Designing a nanobody against a LytTR family regulator

A phenylalanine on a strand is the only aromatic residue of the site considered here, on a LytTR family transcriptional regulator from Spirosoma. Around it lie aliphatic side chains, prolines, and polar and acidic residues. The binder is a nanobody, and both chains are numbered sequentially, without an antibody numbering scheme. All structures and binding outcomes here were computed, and none was measured.

Target sequence: MFPVSTQEAAYFTIEDGLSCMITFDGRKLPLSQTLDVIEEQLDPHQFYRANRQYLIAFGAVKEVEPYYTRKLAVKLKSVKSETVFVSREKSTSFLHWLENR

Starting nanobody: QVQLVESGGGLVQAGGSLRLSCAASRRTLSDFNMAWFRQAPGKEREFVAKIGALNGRTTYGDSVKGRFTISRDNAEYLVYLQMDSLKPEDTAVYYCAAIPLFVAGYSSSSPVYWGQGTQVTVSS

Predicted structure:
Amino acid sequence: MFPVSTQEAAYFTIEDGLSCMITFDGRKLPLSQTLDVIEEQLDPHQFYRANRQYLIAFGAVKEVEPYYTRKLAVKLKSVKSETVFVSREKSTSFLHWLENR
Amino acid sequence: QVQLVESGGGLVQAGGSLRLSCAASRRTLSDFNMAWFRQAPGKEREFVAKIGALNGRTTYGDSVKGRFTISRDNAEYLVYLQMDSLKPEDTAVYYCAAIPLFVAGYSSSSPVYWGQGTQVTVSS
């Protein structure tokens, strides 16, 4: 039973119905909390709920590109090189979150 | 590995105020929700207040709502419990506790580190 620092977290996602923390060095740590509960506990300046599947750290954002239907494709820095999509409805909020540093 | 040291307890008259402090040995409190519990003689340990590690959200036990305020100073690694309008039934040993935000595979709602406690006595 070892506490895990939020500074190590690149993003949180859902795999096979379970929440997981993915660290910058590529570890996958299953968690019992839902993403909604995890989001509630985190600093919203440092983490953003990109969609139902992903809660991402500011430090994990590598690049952001326009995508079909006015979505944004967010490429992550993690060793897994995930691409995360932000809906048209959230795009302005997401870009403001990125820029408000 | 986290050591917690409470201070600020003492004897106070009913209606009075005290401020308890909890100093953490680790520099990073951002990985822990911090809480106060209390235990009166012959009673079970009772939740008093909790403050979120990162979101600063506070939660209080029903018996202390409106009278007690928890706060934290992450720069000084301190957690406070301001106790106002004290009643004799607030007499107890008060414990600071640290609750990790994330523990792999398990809920993190339980304290893992406890202080030694500080006595608060409220006279009528």

In the starting model, the binder's CDR3 placed F102 among the target's T6, F12, M21, L31, I38 and L42. CDR1 met target P3, S5 and T6, while CDR2 lay against the target stretch from E40 to D43. Each mutant was made from the running best and compared with it, and every mutation refers to the binder.

1. The P100W/F102M/A104Y mutant was predicted to reduce affinity. It had no reliable bound pose, so its contacts were unknown. In the starting CDR3, P100 had rested on target P3, F102 had filled the hydrophobic patch around target F12, and A104 had only grazed the surface. Two large rings may have crowded the loop, or flexible methionine may have replaced phenylalanine poorly.

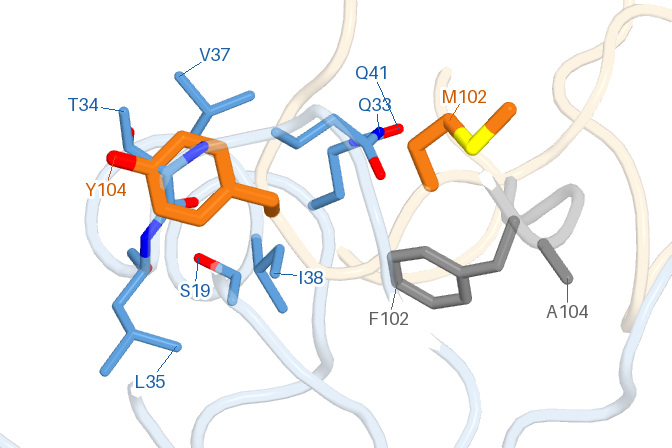
F102M and A104Y are overlaid on the earlier pose near target Q33, I38 and Q41, with old side chains gray, new ones orange and target residues blue. Here and below, any dashes link polar atoms that lie close in one sampled model; a bond that most other predictions lack is treated as absent in the text.

2. L29F/N55S/S107P/S109Y was flagged as probably looser than the running best. The model could not place it with confidence. Of the four original binder residues, only N55 in CDR2 had made firm contacts, hydrogen bonding to the backbone of target E40 and touching Q41. Serine may be too short for that bond, although the other mutations could have altered loop shapes.

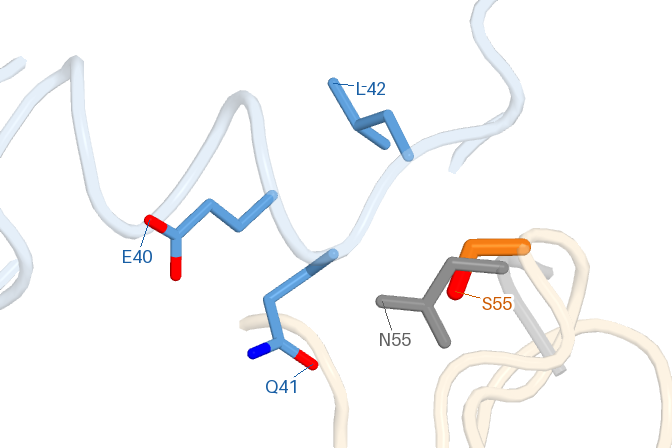
N55S is shown beside target E40, Q41 and L42.

3. The computed verdict on P100E/F102V/G105A/S108K was a probable loss in affinity. No dependable pose emerged. Binder P100 had touched target P3, G105 had bonded backbone to backbone with target P30, and S108 had made no steady contact. Valine would cover much less of the hydrophobic patch than F102, a plausible cost, though four simultaneous mutations left the cause open.

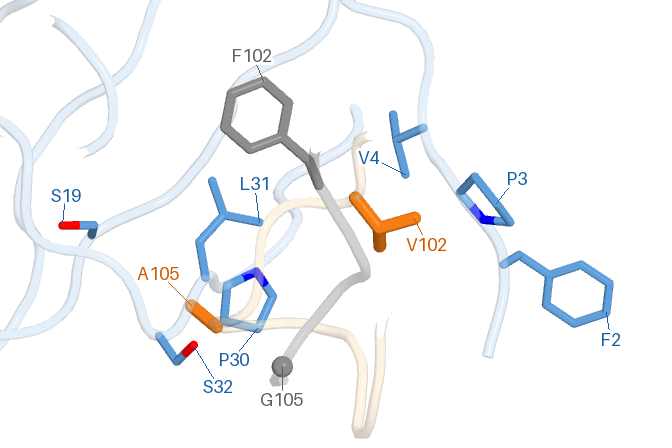
F102V and G105A are overlaid on the earlier pose near target V4, P30, L31 and S32.

4. L54I/A104P/G105A likely made the binder much tighter, according to the prediction. It became the running best. In CDR2, I54 kept leucine's contacts with target L42 and D43 and added T6. In CDR3, P104 settled against target F2, while A105 kept the backbone bond to P30 and gained packing on L18, P30 and L31. Nearby, the backbones of binder L101 and V103 gained hydrogen bonds to target Q41 and S32, respectively, although some packing on target M1, P3 and I38 was lost. Proline and alanine restrict the backbone more than the residues they replaced, so they may have held CDR3 in a shape suited to these bonds.

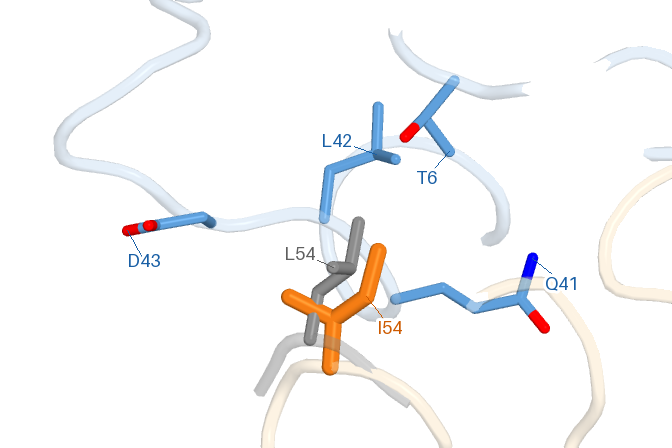
L54I is shown with target T6, Q41, L42 and D43.

5. R57F/F102T/Y113F was modelled as a strongly affinity-reducing change. Its placement on the target was uncertain. Binder R57 had formed a salt bridge with target E40, which phenylalanine cannot make, and threonine offered a small, polar substitute for F102 in the hydrophobic patch. Either could have mattered, whereas Y113 had made no steady contact.

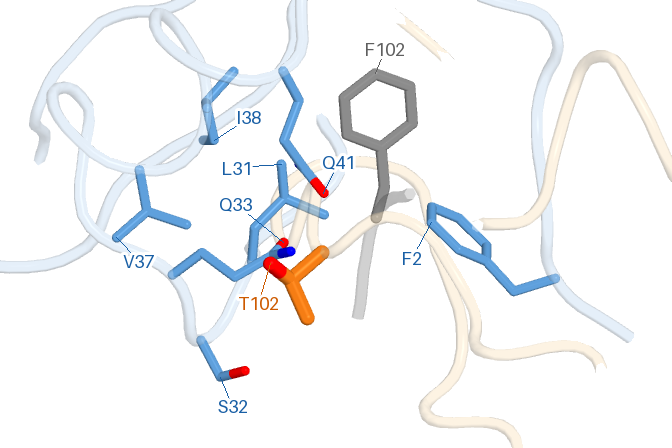
F102T is overlaid on the earlier pose near target L31, Q33, I38 and Q41.

6. D31L/N55Y/V103N came out as probably far looser than the running best. No convincing complex was found. Binder D31 had lain against target S5, N55 had bonded to the E40 backbone, and V103 had packed on target Q33 while its backbone bonded to S32 and Q33. Asparagine favors an extended backbone less than valine does, and the other two mutations removed compact polar groups, so several explanations were possible.

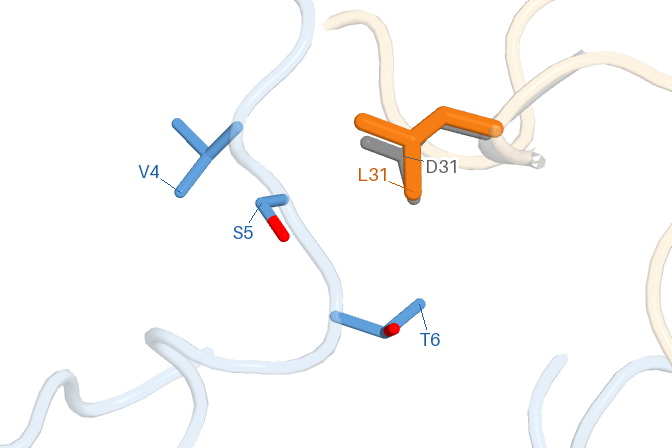
D31L is overlaid on the earlier pose beside target V4, S5 and T6.

7. The prediction for G52E/I54F/L101I/S109D was a gain in affinity. This mutant became the running best. Binder I101 kept the backbone bonds to target Q33 and Q41 and added packing on Q41, which the new E52 also brushed. F54 stayed on target L42 and D43 but lost T6, and position 109 remained out of steady contact. Closer packing around Q41 may have helped, but no single mutation could be credited.

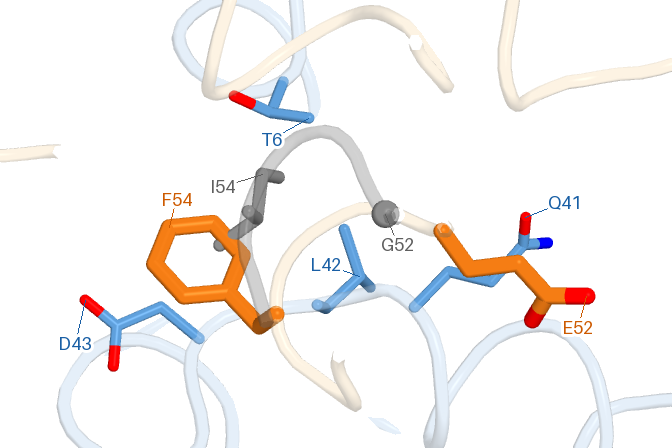
I54F and G52E are shown with target T6, Q41, L42 and D43.

8. Y106I/D109F/P111R was expected to make a much looser binder. The model gave no trustworthy pose. Binder Y106 had packed on target L18 and P30, while D109 and P111 had made no steady contact. The contacts alone explained little, though exchanging a proline and changing the charge could have reshaped CDR3.

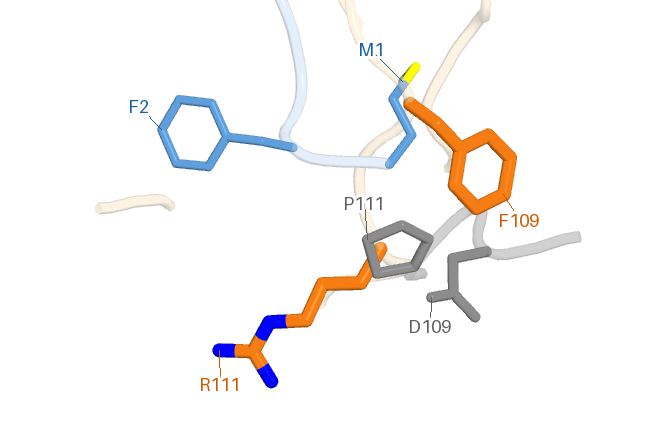
D109F and P111R are overlaid on the earlier pose near target M1 and F2.

9. N55Q/P104E was predicted to reduce affinity sharply. Its binding mode was unresolved. Glutamine kept the amide with which binder N55 had bonded to the target's E40 backbone, but moved it one carbon farther out. P104 had only skimmed target P30, L31 and S32, so any value it had probably lay in restraining the loop, which glutamate would do less well.

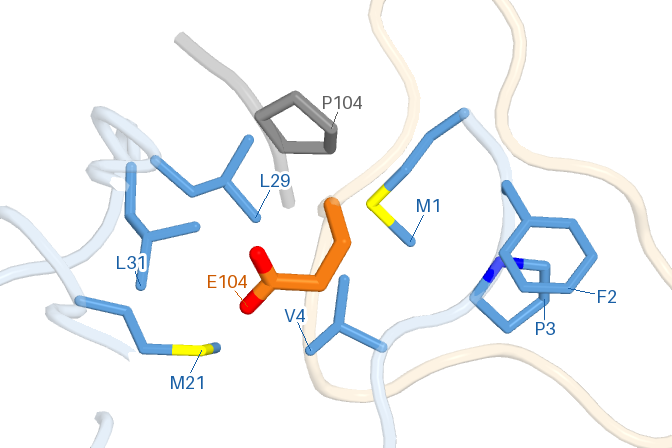
P104E is overlaid on the earlier pose near target F2, P3, V4, M21 and L31.

10. N33T/F102Y/Y106I/Y113M was flagged as probably much looser than the running best. It could not be positioned reliably. In the running best, binder N33 hydrogen bonded to target Q41, Y106 lay on L18 and P30, and Y113 now touched P3. Tyrosine at 102 would also bring a hydroxyl into the hydrophobic patch, which is costly without a bonding partner. Any of these could have contributed.

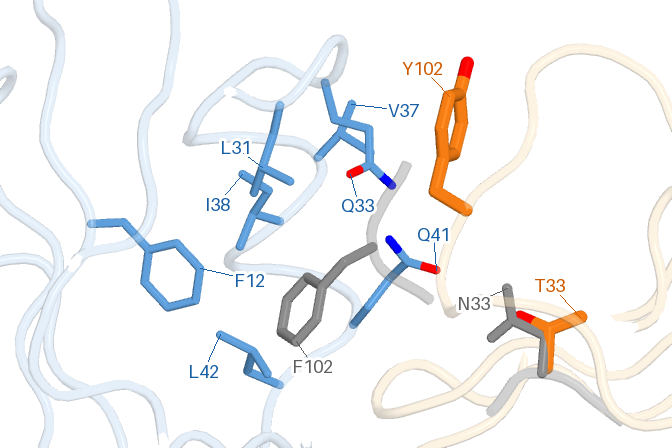
F102Y and N33T are overlaid on the earlier pose near target F12, L31, I38, Q41 and L42.

11. The computed reading of D31Q/N55K/F102W was a large loss in affinity. No credible pose was obtained. Binder D31 had hydrogen bonded to target S5 and T6, and N55 to the E40 backbone, and longer side chains may have overshot these partners. Tryptophan may also have been too bulky for the space that F102 had occupied beside target F12.

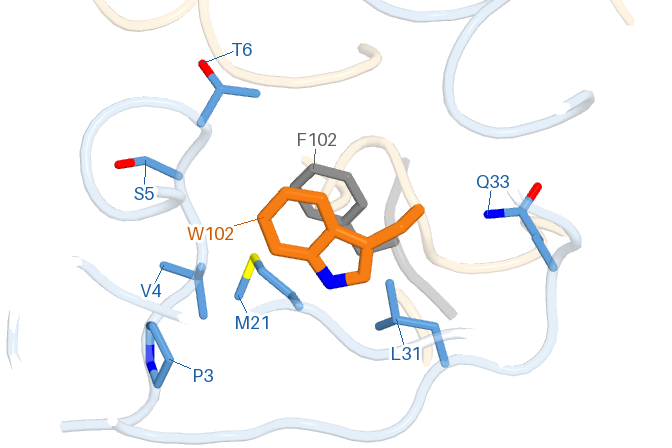
F102W is shown among target V4, T6, M21, L31 and Q33.

12. F102M/A105Y/P111V likely made the binder far looser, in the model's estimate. Its pose remained undetermined. Binder A105 had sat close against target L18, P30 and L31, where tyrosine might disturb the backbone bond to P30. P111 had made no steady contact. Methionine again replaced F102 in the hydrophobic patch, but with other mutations present its own effect stayed unknown.

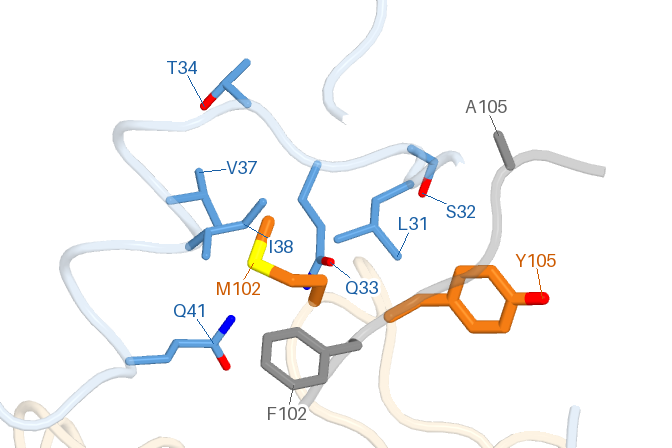
F102M and A105Y are overlaid on the earlier pose near target L31, Q33, I38 and Q41.

13. S30E/I101V/V103I was modelled as strongly affinity-reducing. The binder shifted on the target, and none of the three new residues made steady contact. Binder S30 had only brushed target T6, but I101 and V103 had supplied backbone bonds to S32, Q33 and Q41 and packed on the two glutamines. Even conservative exchanges may upset such a close fit, although the added charge could also have been responsible.

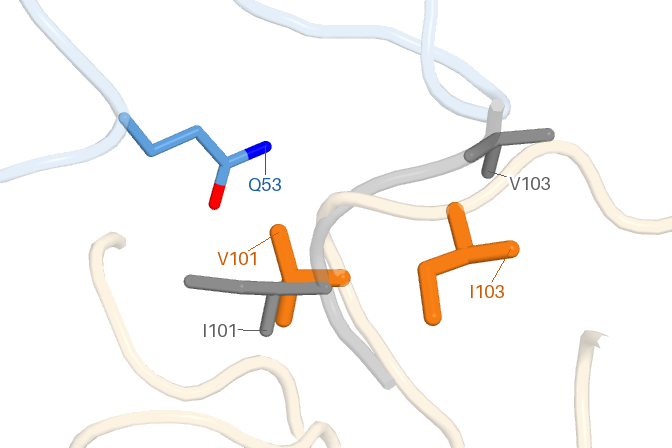
V103I and I101V are shown near target Q53, with the old binder overlaid on the new pose.

14. F32R/F54E/N55V/D109N emerged as probably far looser than the running best. The model settled on no clear arrangement. Binder F32 had packed on target P3, and F54 on L42 and D43, and both became charged. Glutamate at 54 might repel target D43, while valine could not make N55's side-chain hydrogen bond. D109 had made no steady contact.

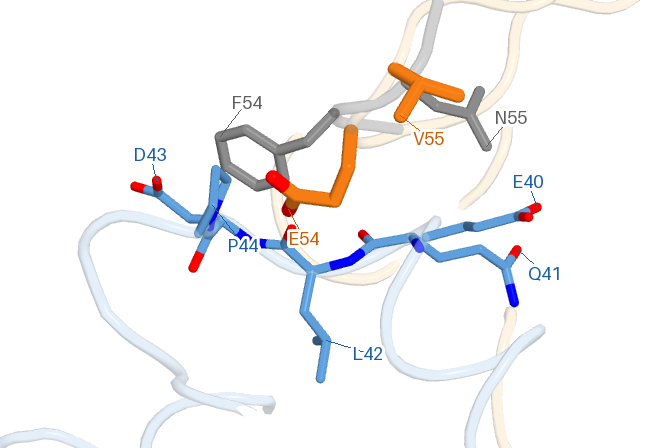
F54E and N55V are overlaid on the earlier pose beside target E40, Q41, L42 and D43.

15. The prediction for F102L/Y106G was a gain in affinity. It became the running best. Binder L102 kept target T6, F12 and L31, gave up M21 and L42, and added V4. G106 lost tyrosine's packing on target L18 and P30, and binder I101 lost its backbone bond to Q41. The contacts did not explain the gain. Perhaps leucine fitted the patch more comfortably, or glycine eased strain in the loop.

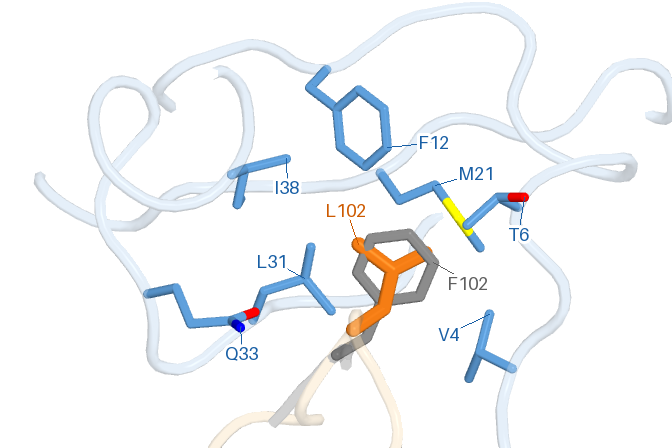
F102L is shown among target V4, T6, F12, M21, L31 and I38.

16. D31V/F32Y/R57Y was expected to make the binder much looser. V31 only grazed target S5, losing aspartate's hydrogen bonds to S5 and T6, and Y57 had no steady contact in place of the salt bridge to target E40. Binder Y32 still packed on target P3, and L102 gained I38. Losing polar contacts in both CDR1 and CDR2 was the likeliest explanation.

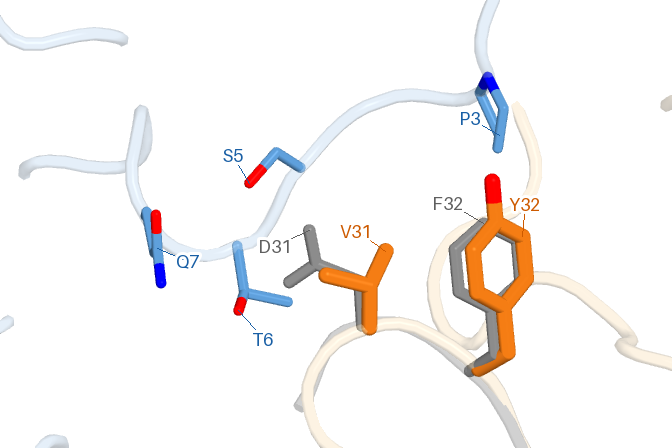
D31V and F32Y are shown with target P3, S5, T6 and Q7.

17. D31G/F54Y/A105H was predicted to be an affinity-reducing change. Binder Y54 still lay on target L42 and D43, and H105 kept alanine's backbone bond to P30 and its packing, while adding L18. G31, however, lost all steady contact with target S5 and T6. That loss was the most visible difference, though it was not tested alone.

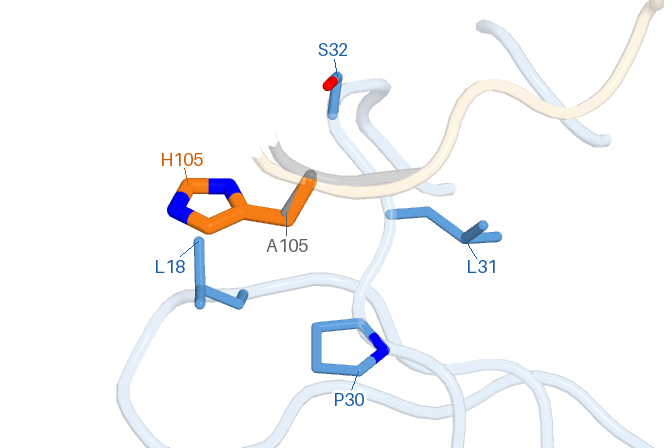
A105H is shown with target L18, P30, L31 and S32.

The best design overall was mutant 15, which carried G52E/L54F/L101I/F102L/A104P/G105A/Y106G/S109D relative to the start. It was predicted to bind far better than the starting nanobody, and its interface was modelled with confidence.

Final nanobody: QVQLVESGGGLVQAGGSLRLSCAASRRTLSDFNMAWFRQAPGKEREFVAKIEAFNGRTTYGDSVKGRFTISRDNAEYLVYLQMDSLKPEDTAVYYCAAIPILVPAGSSDSPVYWGQGTQVTVSS

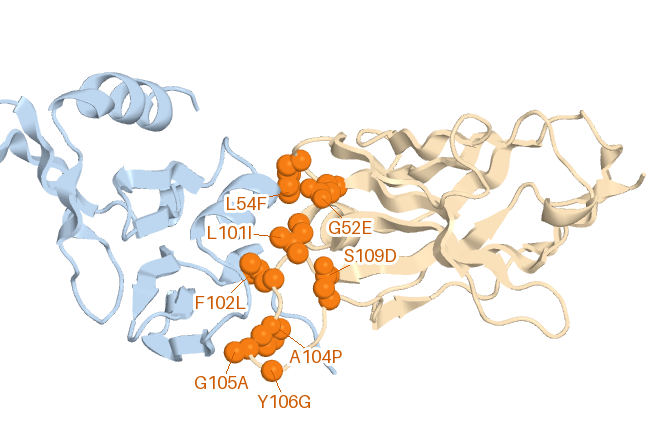
The whole final complex is shown with the target pale blue, the binder pale orange and side chains that differ from the start as orange spheres.

Because mutations always came in groups, the preferences of this target are inferences. At the center, the predictions favor leucine or phenylalanine at binder position 102, against target T6, F12 and L31. Mutants with methionine, valine, threonine, tyrosine or tryptophan there all fared worse. On either side, they favor I101 and V103 packing on target Q41 and Q33, then P104 and a small A105, in a loop whose backbone bonds to target P30, S32 and Q33. Position 106 needed no side chain in the best design.

Around that center, the predictions favor keeping binder D31 for target S5 and T6, N55 for the E40 backbone, and R57 for the E40 carboxylate. Every mutant that replaced one of these three was predicted to bind more weakly. The best design also kept an aromatic residue at 32 on target P3, an asparagine at 33 bonded to Q41, and a hydrophobic residue at 54 over L42 and D43. The changes to avoid, on these predictions, are removing those polar contacts, putting a charge at 54 or 104, and placing polar or oversized side chains in the hydrophobic patch.